Student: Which surface of the target, ribosomal RNA large subunit methyltransferase H from Candidatus Pelagibacter, does this nanobody cover?

Target: MKIEILCEGKIKRDHNINLCNEYCDRVRKLKRSGVTELKINKLSPNILNNIKKKNQTLYVLSENGKFIGTKDLLYIIKNSLMKCNKIIYFVIGNANGLNFDYKNYVNLSLGKLTFTHSLTRLIFCEQIYRCVTQLINHPYHKE

Starting nanobody: DVQLVESGGGLVQPGGSLRLSCAASESISEFNTNAWYRQGPGEQRELVAVIIGGRVIQYADSVKGRFTISRDNAKNMVYLLMSNLRPEDTAVYYCNRDQGGPWGQGTQVTVSS

In silico complex, binder last:
């Protein structure tokens, strides 16, 4: 299964994107988890339309979404694997919020704190990697 | 593919209550995302309520405090308890699992004075 993170707005080249790419590489090395790829792309109206037409699974990360923990994210990933989903999508809004009709999608929140878009993306990449390591009992996920 | 069958719709007066039911062909796992959507005449389908596992994740602002999503894993059922119904709640209601397709036929809810 592939996981794709869709970012609204420009993806800046900074240290945080380099760290995100490191987590993407680590996920790709743990293909036996069932998660074969983690990718980061820019959100576009064309991508949203294709997701909608194909009835593909999409979650929105927003400050107004329901607060979720690592266990909830793990449940989402496990369920998508059990259903043999080929891909699932997560949308991250820009610093000024989301510029599409997000209310008709399932909205999730990583917490009550306000982070920069770049830091939110990094935190989410780490959480995906942590979930992937839990699927295979890799020592990284030890809490 | 999971087959989902909606039931429990009908004609009701404003302020009334209905319970919608969603029967599924496959067992509900603790990880499933179960949702209710609705589509009014000439409108786009809108999200009404979402439950992931045993946790209610979302209600549309227009239904908060009036509608309750729940599930019964033993009966393989998802419910939408609707109370204090308004004419603007008139729609075909659809259940959905894991944001998948295909959509069922839905169940008509009509709220009229």

Tutor: A helical face from Asp72 to Lys83, plus neighbouring strands and loops around Leu58, Lys66 and Val106. Numbering runs sequentially along each chain, without an antibody scheme. All structures and binding outcomes here are computed, not measured. Each mutant is compared with the template, the best design so far.

Student: The binder's Arg55, in CDR2, forms a salt bridge with target Asp72 and hydrogen-bonds to Phe67's backbone. Its Gln99, in CDR3, rests on target Thr57 and bonds to Leu58's backbone. Is R55V with Q99L predicted to bind more strongly?

Tutor: No, far more weakly, with no reliable pose. Neither new side chain can hydrogen-bond, which may explain it, but their effects can't be separated.

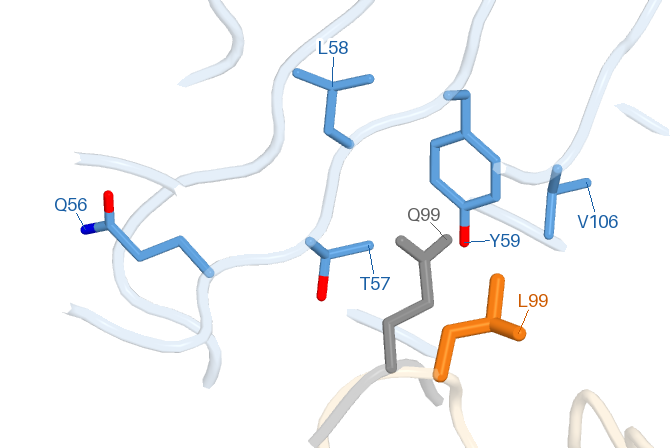
Q99L near target Thr57 and Leu58, with the old side chain gray, the new one orange and target residues blue. These views use one predicted model apiece and draw its polar contacts as dashes; the text follows the consensus of the predictions, so the two can differ.

Student: What's the predicted outcome of Q99W with G100S, where the binder's Gly100 grazes target Asn55?

Tutor: A large reduction, again without a trustworthy pose. Both mutants remove Gln99, hinting that its bond matters, though neither changes it alone.

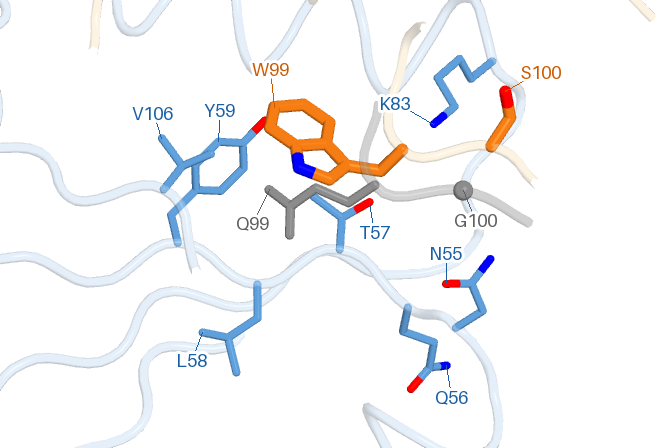
Q99W and G100S near target Asn55, Thr57 and Leu58.

Student: True or false: R55T alone, at the bridge to target Asp72, would outperform the template in predicted binding.

Tutor: False, it would underperform, and its placement is uncertain. Short, neutral threonine probably can't replace arginine's reach and charge.

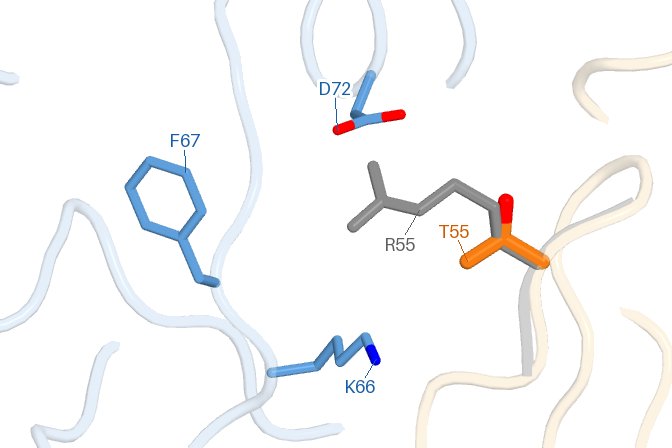
R55T laid onto the earlier pose, near target Lys66, Phe67 and Asp72.

Student: The binder's Phe31, in CDR1, lies against target Tyr75, Lys78, Asn79 and Met82, and its Ile57 against target Lys66. Is F31W with I57V a stronger binder in the model?

Tutor: Yes, stronger, and it becomes the template. Both positions keep their partners, while hydrogen bonds to target Asn79 pass from the binder's Asn32 and Asp98 to backbone bonds involving its Thr33 and Arg97. The larger ring may cover the helix better, but either substitution could be responsible.

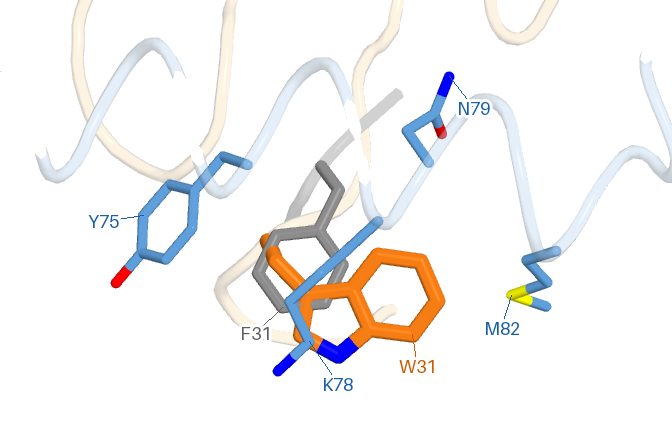
F31W beside target Tyr75, Lys78, Asn79 and Met82.

Student: The binder's Asn96 brushes target Lys83, and its Gly101 brushes target Asn55 and Lys83. What do the predictions give for N96G with G101M?

Tutor: A large reduction. Gly96 makes no lasting contact, Met101 only skims target Asn55, and the new bonds to Asn79 vanish. Moving a flexible glycine may reshape CDR3.

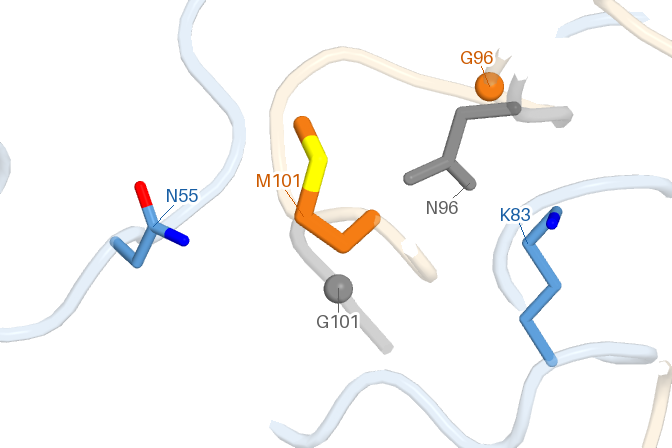
G101M and N96G near target Asn55 and Lys83.

Student: The binder's Val56 just reaches target Lys66. True or false: V56W would be expected to beat the template.

Tutor: False, it would fall far short. Trp56 presses against Lys66, but the nanobody shifts and its Trp31 leaves target Lys78, Asn79 and Met82. The added bulk seems to cost the grip on the helix.

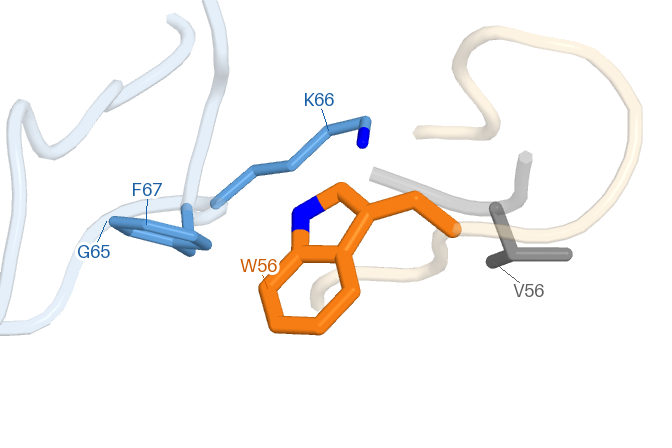
V56W near target Gly65, Lys66 and Phe67.

Student: W31F and V57I restore the original residues against the target's helix and Lys66. R55N replaces the arginine that bridges target Asp72 but sits near the like-charged Lys66. Is the trio predicted to bind more strongly?

Tutor: No, much more weakly. Positions 31 and 57 keep their partners, and the original bonds to target Asn79 return. The binder's Asn55 hydrogen-bonds to Asp72, without the salt bridge or the bond to Phe67. Both that loss and undoing the earlier gain may contribute.

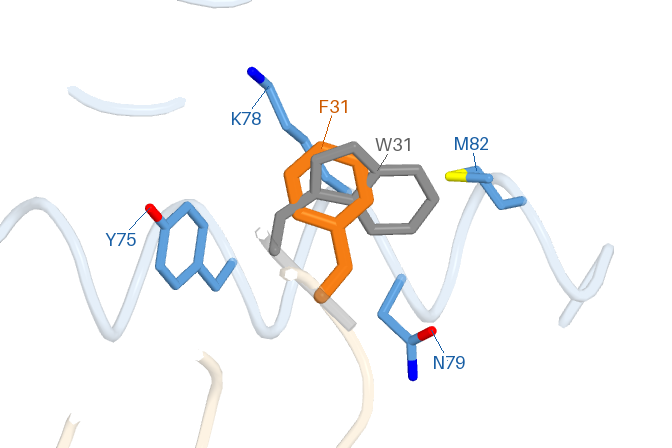
W31F beside target Tyr75, Lys78, Asn79 and Met82.

Student: The binder's Arg97 has a backbone bond to target Asn79 and leans on Lys83. What's the computed outcome of R97N?

Tutor: A large reduction. Asn97 scarcely reaches Lys83, and both it and the binder's Thr33 let go of Asn79. In this pose, the long arginine may steady the loops against the helix.

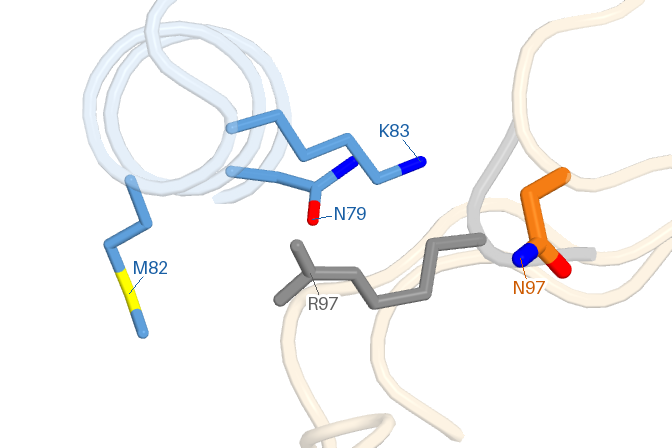
R97N near target Asn79, Met82 and Lys83.

Student: The binder's Val56 grazes target Lys66. Its Gln58 touches target Val106 and bonds to the backbone of Tyr105 and Asn107, while its Asp98 bonds to target Thr57 and bridges Lys83. True or false: V56W, Q58D and D98Y together would outperform the template in the model.

Tutor: True, and this is the new template. The pose shifts, and Trp56 now meets target Lys66, Ile68, Asp72, Tyr75, Ile76, Val106 and Leu108. Asp58 lies against target Lys66, a suitable opposite charge. Tyr98 nestles among target Thr57, Tyr59, Tyr105 and Val106, bonding to the backbone of Leu58 and Val106. The binder's Trp31 loses some helix contact, but two aromatic rings now cover largely nonpolar patches. Since V56W alone hurts, its value apparently depends on the accompanying substitutions.

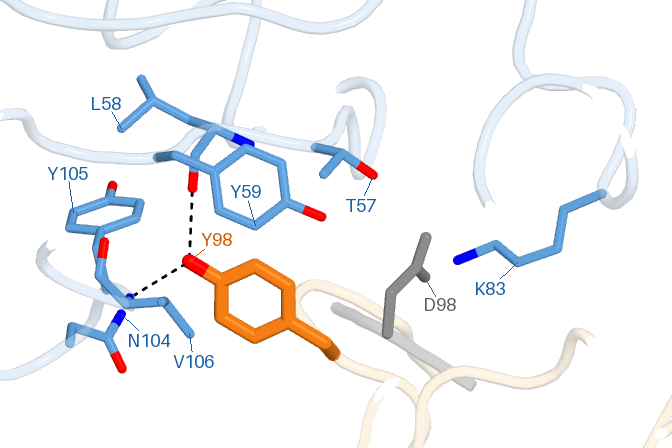
D98Y among target Thr57, Leu58, Tyr59, Tyr105 and Val106.

Student: The binder's Gly54 lightly touches target Tyr75. Is G54E predicted to be stronger?

Tutor: No, about equivalent, so the template stays. A backbone bond to Tyr75 moves from the binder's Gly53 to Glu54, probably an even trade.

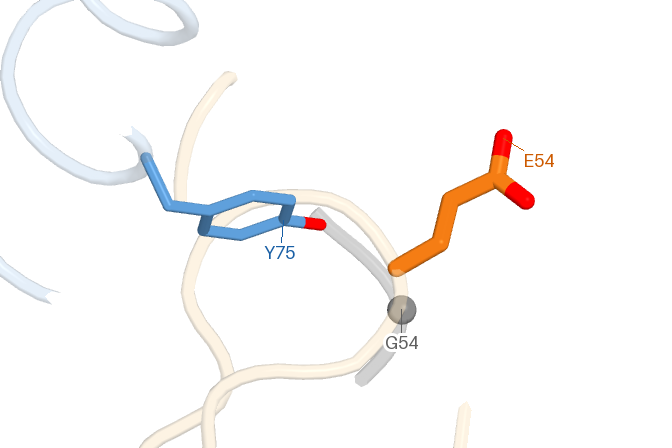
G54E beside target Tyr75.

Student: What's the predicted outcome of Y98D, replacing the ring that lies between target Leu58 and Val106?

Tutor: A large reduction, with no dependable pose. This single substitution shows how much the template relies on Tyr98. Aspartate serves in the earlier arrangement, but presumably can't fill this site.

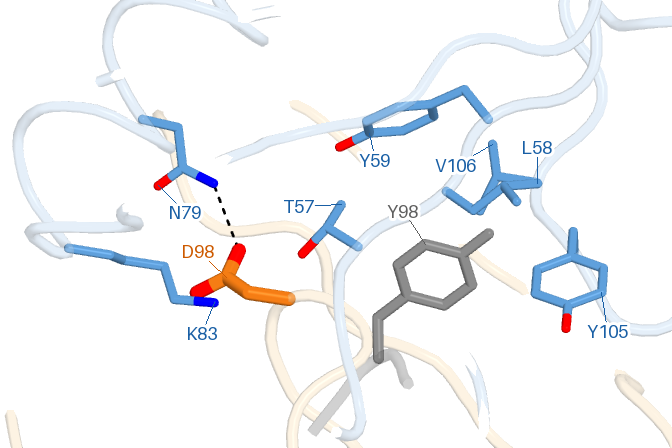
Y98D near target Thr57, Leu58, Tyr59, Tyr105 and Val106.

Student: True or false: Y98R at that same site, with G101D where the binder skims target Asn55, would improve predicted binding.

Tutor: False, it would do far worse, and no convincing pose emerges. Arginine may be a poor stand-in for the ring, although Asp101 could share the blame.

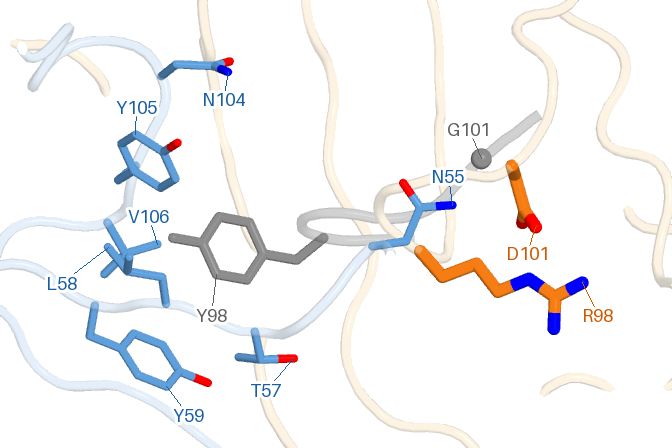
Y98R and G101D laid onto the earlier pose, near target Asn55, Leu58 and Val106.

Student: The binder's Arg97 now has no persistent target contact. Is R97N on this template a stronger binder in the model?

Tutor: Yes, stronger, and it is carried forward. Asn97 makes a backbone bond to target Lys83. The binder's Glu30 gains target Tyr75 and its Trp31 regains Tyr75 and Lys78, though its Gly53 loses a bond. With arginine no longer engaged, a smaller neutral residue may let the loops settle, which would explain the contrast with the earlier pose.

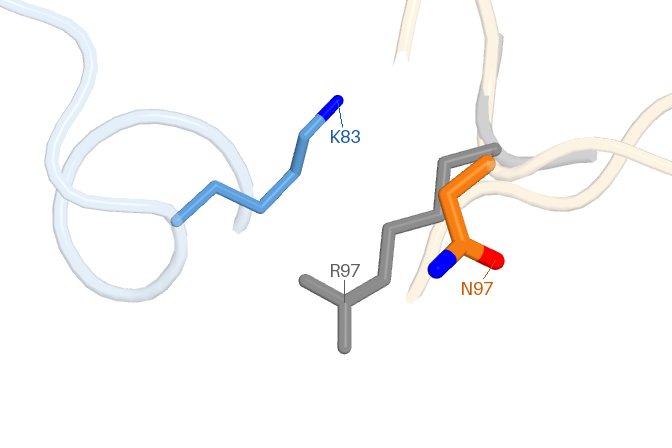
R97N beside target Lys83, with the old binder laid onto the new pose.

Student: The binder's Thr33 has a backbone bond to target Asn79, and its Tyr98 now adds one to Lys83 alongside its contacts around Val106. What do the predictions give for T33L with Y98T?

Tutor: A large reduction. The nanobody shifts, leaving Leu33 grazing target Thr57 and Val106, and Thr98 against target Asn55. Framework Leu47 also loses its bond to target Asn104. Losing tyrosine is a likely cause, though Leu33 may contribute.

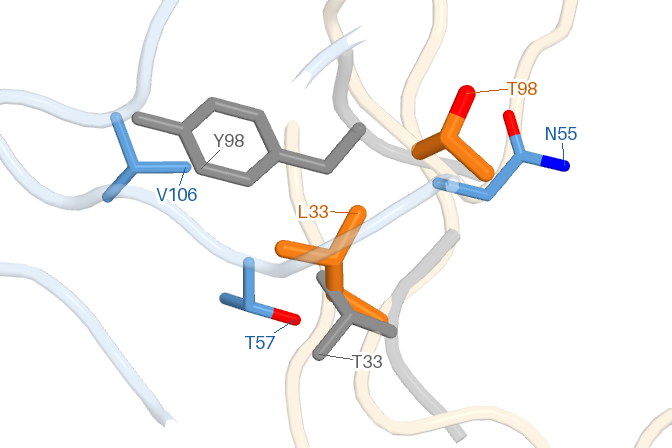
Y98T and T33L near target Asn55, Thr57 and Val106, with the old binder laid onto the new pose.

Student: The binder's Arg55 has no stable target contact in this template. True or false: R55S would come out ahead in predicted binding.

Tutor: False, the two would roughly tie, so arginine stays. Serine makes no lasting contact either. The binder's Trp56 now engages target Asp72 and Phe67, apparently taking over arginine's job.

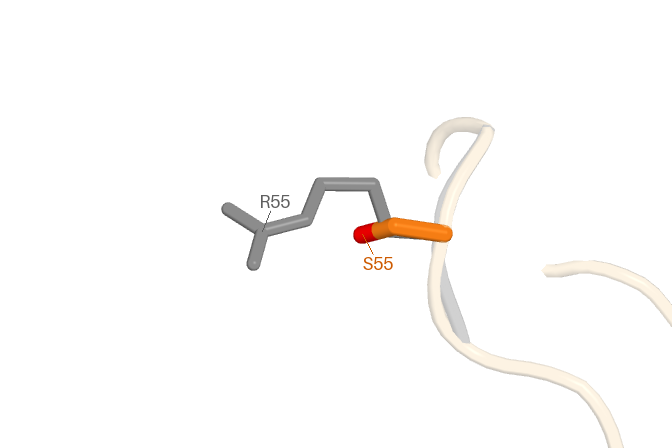
R55S, with no target residue close enough to be drawn.

Student: Which design is best overall?

Tutor: The one carrying F31W, V56W, I57V, Q58D, R97N and D98Y. It is predicted to bind far better than the starting nanobody, with a confidently modelled interface.

Final nanobody: DVQLVESGGGLVQPGGSLRLSCAASESISEWNTNAWYRQGPGEQRELVAVIIGGRWVDYADSVKGRFTISRDNAKNMVYLLMSNLRPEDTAVYYCNNYQGGPWGQGTQVTVSS

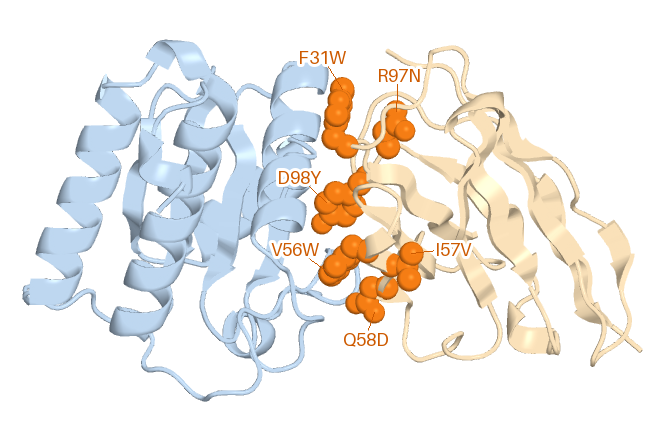
The whole final complex, with the target pale blue, the binder pale orange and side chains that differ from the start as orange spheres.

Student: What does this target want from a binder?

Tutor: The predictions favor three aromatic anchors. Best supported is tyrosine at binder position 98, covering target Tyr59, Tyr105 and Val106 while hydrogen-bonding to backbone. Tryptophan at 56 covers target Ile68, Val106 and Leu108, but helps only in company with Asp58 and Tyr98. A ring at 31 lies along the target helix from Tyr75 to Met82.

Around these, the favored binder has asparagine at 97 by target Lys83, Gln99 bonding to target Leu58, and Asn32 and Thr33 holding target Asn79. Its Leu47, Val50 and Ile52 add nonpolar contact. Position 54 tolerates glutamate, and 55 tolerates serine once its salt bridge is gone.

In this arrangement, avoid small or charged replacements for Tyr98, be wary of replacing Gln99 or the CDR3 glycines, and don't assume a substitution behaves the same after the pose shifts.